Side-chain preferences of a nanobody against a RelE/ParE family toxin

The surface this nanobody covers is an N-terminal strand and a neighboring helix, rich in acidic residues, on a type II toxin-antitoxin system RelE/ParE family toxin from the Terrabacteria group. All structures and outcomes here are computed, and none is measured.

Target: MDKTYNLDILPPAQAELEEIARVHMALSGVQSARRITDKIYDAMEQLMCFPLSGPPIRDDLLSAAGYRYILASKYLIIYRLLGDTIVIYHIAHGATDYPKLLKTSFFE

Starting nanobody: QLQLVESGGGLVQAGGSLRLSCTASGSTFMMGWFRQGPGKEREFVAVISWSGRVPWYVDSVKGRFTISRDNAKNTLYLQMNSLKSEDTAVYYCAARVSYTSPFDYWGKGTRVTVSS

Predicted starting complex, target first:
Amino acid sequence: MDKTYNLDILPPAQAELEEIARVHMALSGVQSARRITDKIYDAMEQLMCFPLSGPPIRDDLLSAAGYRYILASKYLIIYRLLGDTIVIYHIAHGATDYPKLLKTSFFE
Amino acid sequence: QLQLVESGGGLVQAGGSLRLSCTASGSTFMMGWFRQGPGKEREFVAVISWSGRVPWYVDSVKGRFTISRDNAKNTLYLQMNSLKSEDTAVYYCAARVSYTSPFDYWGKGTRVTVSS
Repeated sequence: MDKTYNLDILPPAQAELEEIARVHMALSGVQSARRITDKIYDAMEQLMCFPLSGPPIRDDLLSAAGYRYILASKYLIIYRLLGDTIVIYHIAHGATDYPKLLKTSFFE
Repeated sequence: QLQLVESGGGLVQAGGSLRLSCTASGSTFMMGWFRQGPGKEREFVAVISWSGRVPWYVDSVKGRFTISRDNAKNTLYLQMNSLKSEDTAVYYCAARVSYTSPFDYWGKGTRVTVSS
């Protein structure tokens, strides 16, 4: 592996990461917030090295469009590889209806 | 300008161990070790996440090498165990300073020679 990819965290995913950190801070303090954000960043950095390591998303239309996911703790990181860049669309709790979330965000 | 300085290379017998260190002059994101053997192209050895929690290795070194980092000291390490002659190379420390730029910062390298 002589190449790593770029990482672009889209504004909805940035806001979701901030909310996750805020919730963990409020419930369990600064160390919990740090641990969860570190785990999420570690997972995104894995994609920069291994862009196809996440399985296709379980939705026919989104999978056909190249959407994939990986896990960090109970959170799904939903992404695509576009050219040289890992594009992060959402960071959502595993119980979230992320196919609906992605389809809504597409019209922004 | 970010500077990376490696140390810990040397001559070692096969089956032996070495620990490489790399000190960065400033903040980095991802860091890694690469190596270039005689007459070969530079190759990936190991990369570690910014947090220091998650390492990634080339298959040929997995189980033998351990990458780690100490962000308080801006220092990257490579513990190399069960060394083989094919591990003979100049080992380079490398760093990214952002998610939108490649590994742009490289040390001068430290030579590791594994003899039988």

Numbering runs sequentially along each chain, without an antibody scheme. Each mutant is made from and compared with the template, the best design so far. The first template is the starting nanobody, which has no reliable predicted position on the target.

The predicted effect of W56->Y + R96->K + S101->K on binding is detrimental. The first two swaps are conservative and the third adds a positive charge, but neither design docks convincingly, so contacts cannot explain the drop.

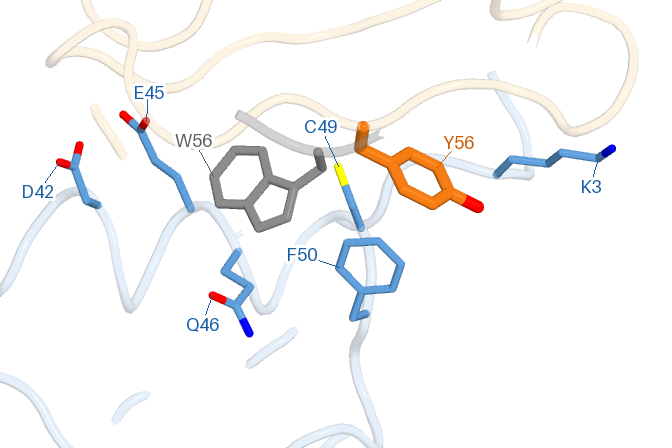
W56->Y near target E45, Q46, C49 and F50, with the old side chain gray, the new one orange and target residues blue. These views use one predicted model apiece and draw its polar contacts as dashes; only those that persist from model to model count as bonds in the text.

For the S49->K + R96->S + F103->N mutant, modelled binding deteriorates. A positive charge moves from 96 to 49 and an aromatic ring is lost, again without a trustworthy pose to interpret.

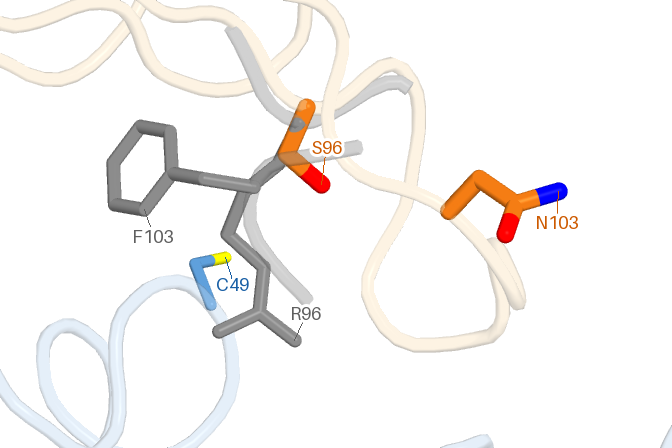
R96->S + F103->N with target C49, the old binder laid onto the new pose.

As far as binding goes, M30->Y + V54->K is predicted to be detrimental. Two nonpolar side chains give way to a phenol ring and a charged amine, and the binder's placement stays uncertain.

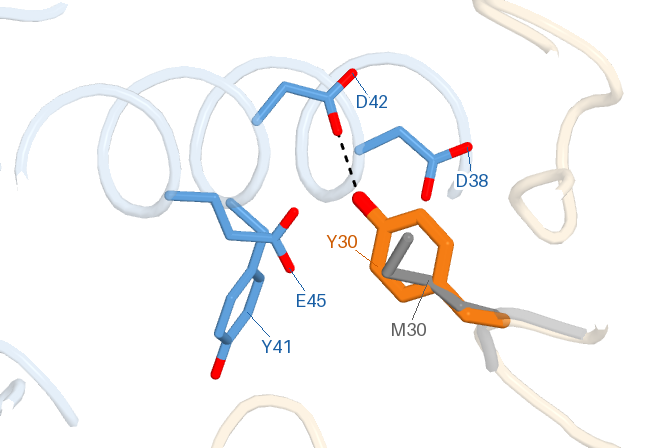
M30->Y near target D38, Y41, D42 and E45, the old binder laid onto the new pose.

Mutant W50->R + T100->L shows a large gain in predicted affinity and becomes the template. There is now a defined pose, in which the backbone of R50 hydrogen-bonds to target E45 and L100 rests against target D8. Arginine plausibly suits the acidic helix, and leucine offers the strand more nonpolar surface, but their contributions cannot be separated.

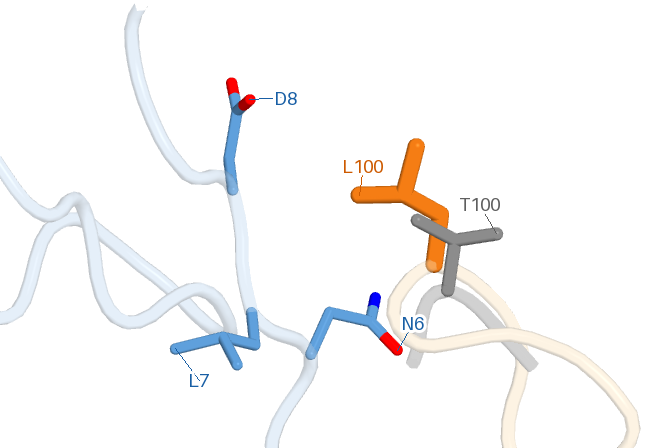
T100->L beside target N6, L7 and D8.

The computed effect of S49->F + R53->K + R96->L on binding is strongly detrimental. In the template, S49 hydrogen-bonds to target D42, and R53 forms salt bridges with target D38 and D42. R96 hydrogen-bonds to target T4, N6 and the backbone of Y5 while lying against target M48. The mutant has no dependable pose, perhaps because phenylalanine and leucine side chains cannot supply those hydrogen bonds.

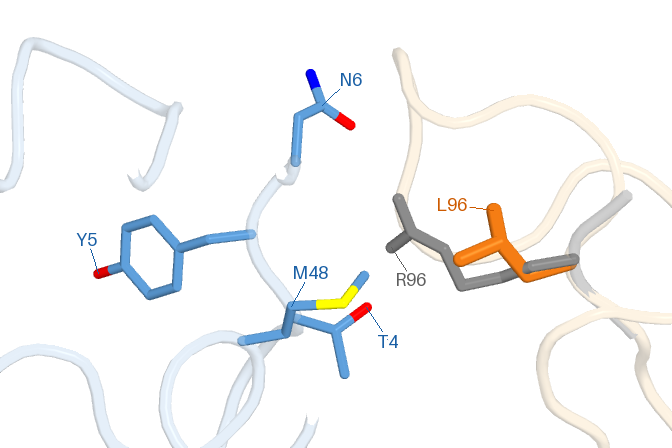
R96->L near target T4, Y5, N6 and M48, overlaid on the template's pose.

For W56->Y + S101->N, predicted binding persists about unchanged, and the template stays. Y56 keeps the tryptophan's contacts with target Q46, C49 and F50 but not E45, and binder M30 loses touch with target C49. Residue 101 only grazes target N6 either way. A smaller aromatic ring seems adequate at 56.

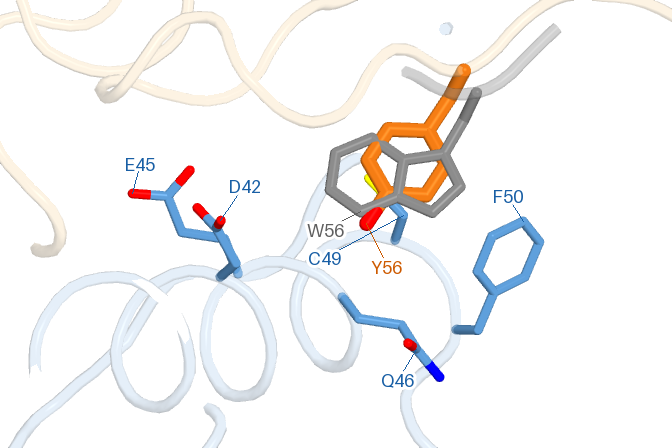
W56->Y beside target E45, Q46, C49 and F50.

In terms of modelled binding, Y99->F + P102->E is highly detrimental, leaving no reliable pose. Template Y99 pairs backbone to backbone with target L7, nestles among target L7, Y41, E45 and M48, and hydrogen-bonds to that glutamate. Phenylalanine lacks the hydroxyl, while E102 replaces a rigid proline at the interface's edge with a negative charge. Either could be responsible.

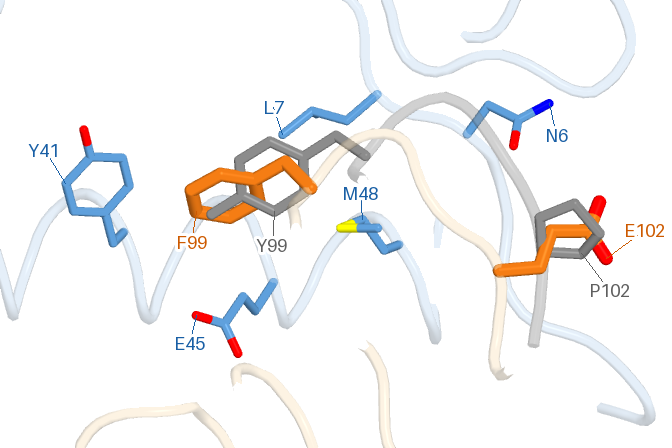
Y99->F + P102->E with target N6, L7, Y41, E45 and M48.

Mutant S49->R + R96->E shows a large loss in predicted affinity and no longer docks convincingly. Arginine may be too long for the serine's place beside target D42, and glutamate cannot donate the hydrogen bonds that R96 gives the target's N-terminal segment.

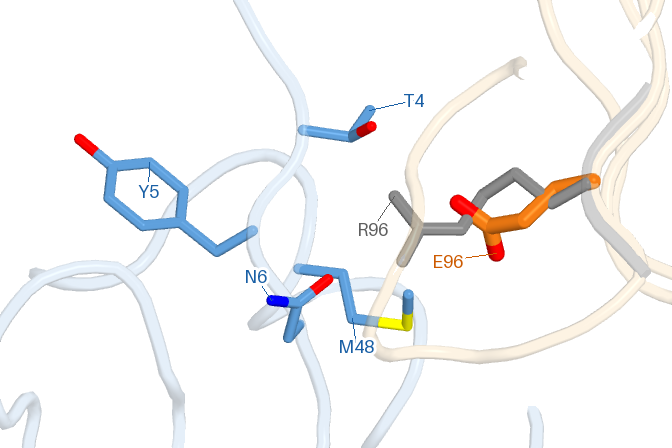
R96->E near target T4, Y5, N6 and M48, overlaid on the template's pose.

The effect of M30->I + S51->T on computed binding is strongly detrimental. I30 touches target E45 and M48 instead of E45 and C49. T51 keeps the hydrogen bond to target D42 and adds contact with target D38, while binder R50 gains salt bridges to target D38 and E45. These contacts do not explain the loss, though both new side chains are beta-branched and might strain their surroundings.

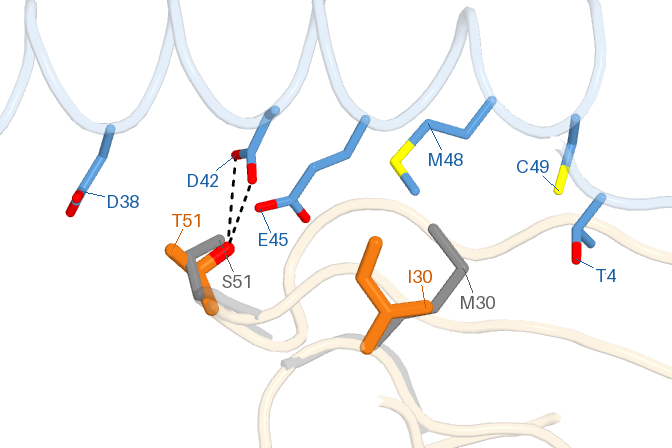
M30->I + S51->T with target D38, D42, E45, M48 and C49.

For R96->N + Y99->M + F103->Y, predicted binding deteriorates sharply and the pose becomes uncertain. Asparagine is probably too short to reproduce the bonds of R96, and methionine removes the ring lying against target Y41 and M48. The added hydroxyl at 103, where phenylalanine touches target T4, cannot be judged separately.

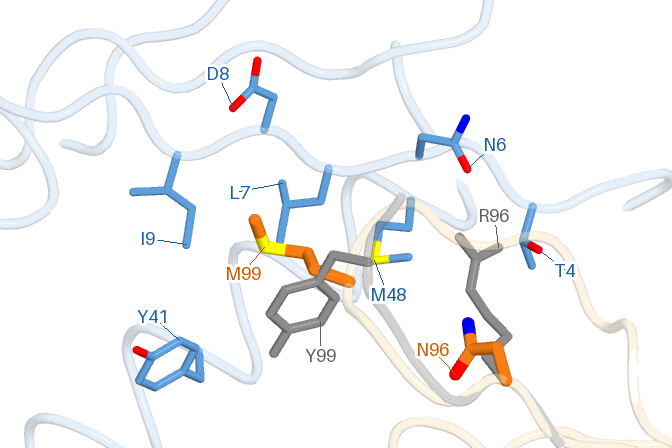
Y99->M + R96->N near target T4, N6, L7, Y41 and M48, overlaid on the template's pose.

As far as predicted binding goes, R53->K + S101->R is beneficial, and this mutant becomes the template. K53 keeps the salt bridge to target D38 but gives up that to target D42, and R101, like the serine, only brushes target N6. The contacts offer no clear reason, although extra positive charge may suit this acidic surface.

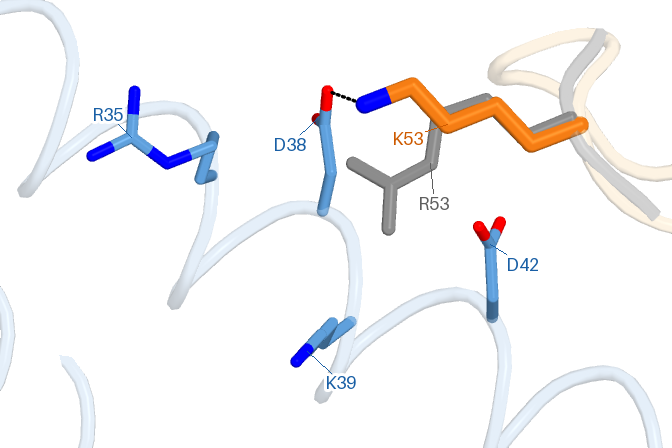
R53->K near target R35, D38, K39 and D42.

Mutant R96->K + R101->S suffers a large loss in computed affinity and has no settled pose. Serine at 101 is compatible with docking in the previous template, so suspicion falls on 96. Lysine keeps the charge but lacks the flat guanidinium group that lets arginine reach several acceptors at once.

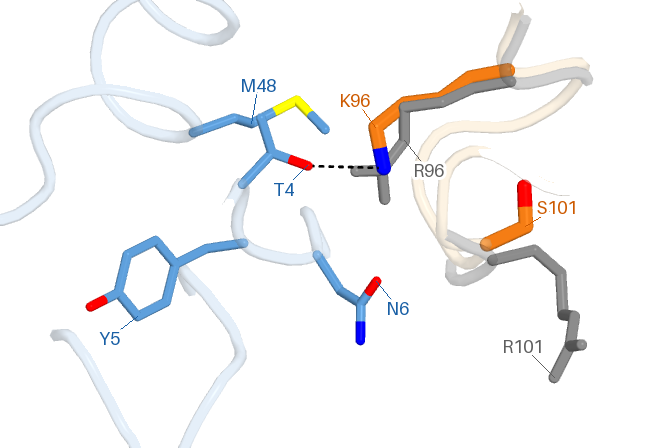
R96->K + R101->S with target T4, Y5, N6 and M48.

The predicted effect of K53->R + P55->A + Y99->W on binding is neutral, so the template is kept. W99 retains the tyrosine's packing and its backbone bond with target L7, without the hydrogen bond to target E45. R53 only skims the helix where K53 forms a salt bridge to target D38, and residue 55 makes no lasting contact in either form. Gains and losses could be cancelling.

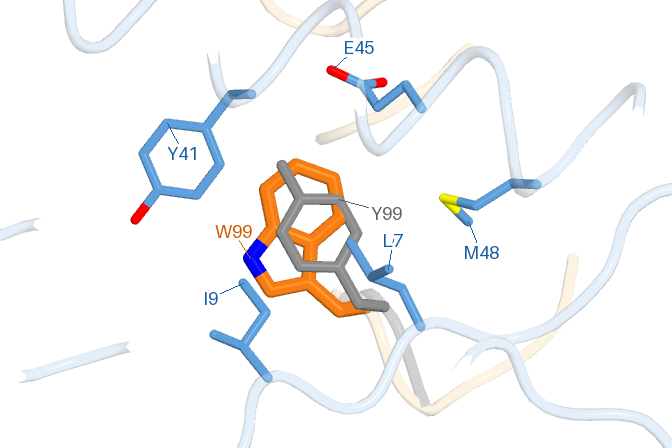
Y99->W among target L7, I9, Y41, E45 and M48.

For F29->L + P55->A + Y99->W, modelled binding improves, giving a new template. W99 again takes the tyrosine's place, and neither 29 nor 55 steadily touches the target before or after. Elsewhere, R50 gains a salt bridge to target D38, S51 settles against the same aspartate, and the L100 backbone hydrogen-bonds to target N6. This mutant differs from the previous one only in having L29 and K53, so either or both may supply the advantage, L29 presumably by reshaping a loop.

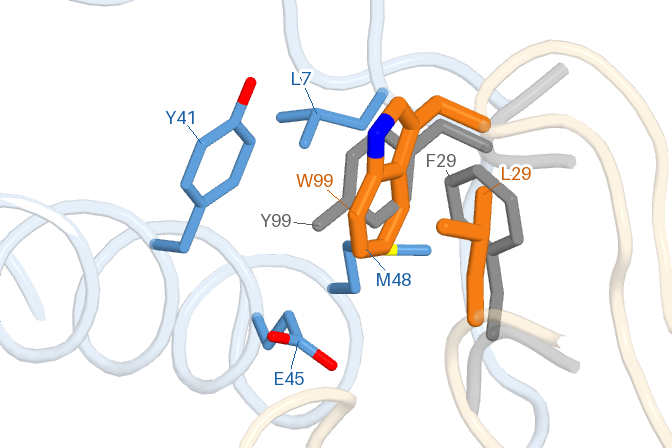
Y99->W + F29->L with target L7, Y41, E45 and M48.

In terms of computed binding, M30->G + W99->Y + L100->T is highly detrimental. Glycine gives up the methionine's packing against target E45 and M48, and T100 loses both the contact with target D8 and the backbone bond to target N6. The links from K53 to target D38 and from R96 to target T4 also go. Y99 regains its bond to target E45 and serves well in earlier templates, so lost packing at 30 and 100 is the likelier cause.

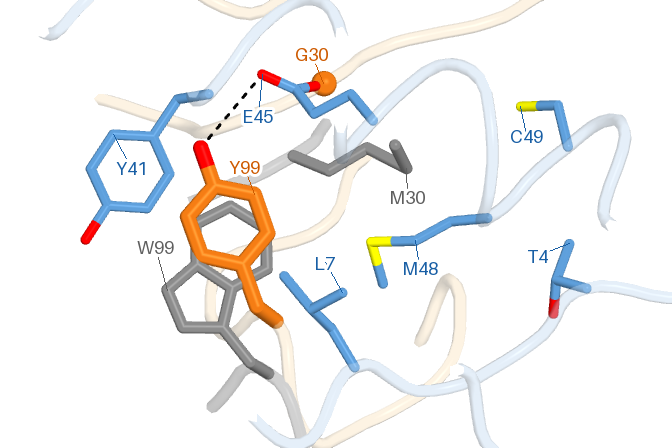
W99->Y + M30->G with target L7, Y41, E45, M48 and C49.

Mutant R96->W + L100->F shows a large loss in predicted affinity, with no credible pose. Tryptophan is unlikely to reproduce the arginine's hydrogen bonding, and phenylalanine may be too bulky for the leucine's spot beside target D8.

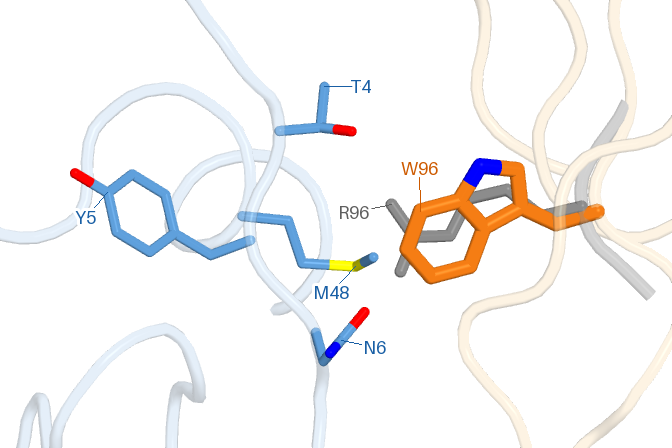
R96->W near target T4, Y5, N6 and M48, overlaid on the template's pose.

The effect of I48->H + R96->K + R101->S on modelled binding is strongly detrimental, and docking becomes unreliable. I48 and R101 make only glancing contact with target E45 and N6, respectively, which points again to R96, though histidine at 48 could also disturb the nanobody's own packing.

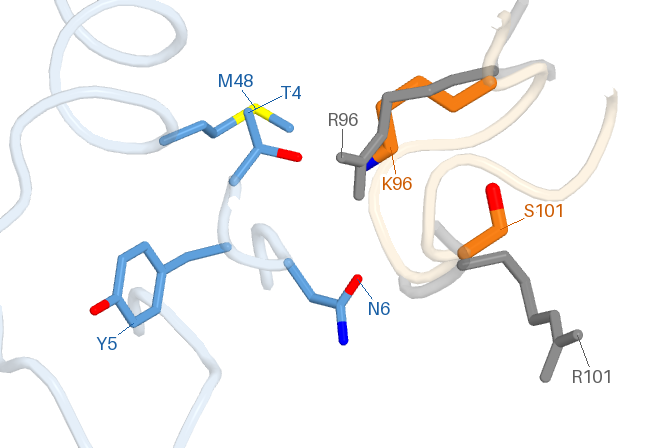
R96->K + R101->S beside target T4, Y5, N6 and M48.

For W56->L + R96->I, predicted binding deteriorates greatly and no clear pose remains. Leucine removes the broad ring covering target E45, Q46, C49 and F50, and the isoleucine side chain cannot hydrogen-bond to target T4, Y5 or N6. Both losses may contribute.

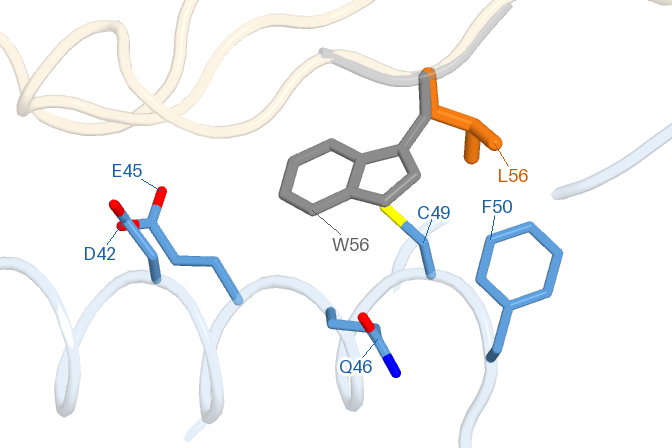
W56->L near target E45, Q46, C49 and F50, overlaid on the template's pose.

The best design overall is the start plus F29->L + W50->R + R53->K + P55->A + Y99->W + T100->L + S101->R. It has a confidently modelled interface and is predicted to bind far better than the start.

Final nanobody: QLQLVESGGGLVQAGGSLRLSCTASGSTLMMGWFRQGPGKEREFVAVISRSGKVAWYVDSVKGRFTISRDNAKNTLYLQMNSLKSEDTAVYYCAARVSWLRPFDYWGKGTRVTVSS

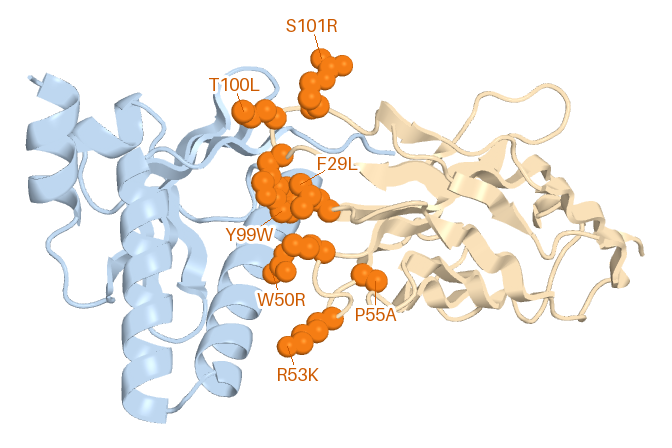
The final complex, with the target pale blue, the binder pale orange and side chains that differ from the start as orange spheres.

Along the target's N-terminal strand, the predictions favor arginine at binder position 96 to bond with target T4, Y5 and N6, tryptophan or tyrosine at 99 to fill the space between strand and helix, and leucine at 100 against target D8. Along the helix, they favor small serines at 49 and 51 for target D42, positive side chains at 50 and 53 near target D38, methionine at 30 against target E45 and M48, and an aromatic ring at 56 over target C49 and F50.

Above all, the predictions argue against replacing R96, since every mutant that does so fares worse, even with lysine. They also disfavor bulk at 49, glycine at 30, the pairing of I30 with T51, and that of F99 with E102. Because these mutations all come in combinations, each single-position preference remains an inference.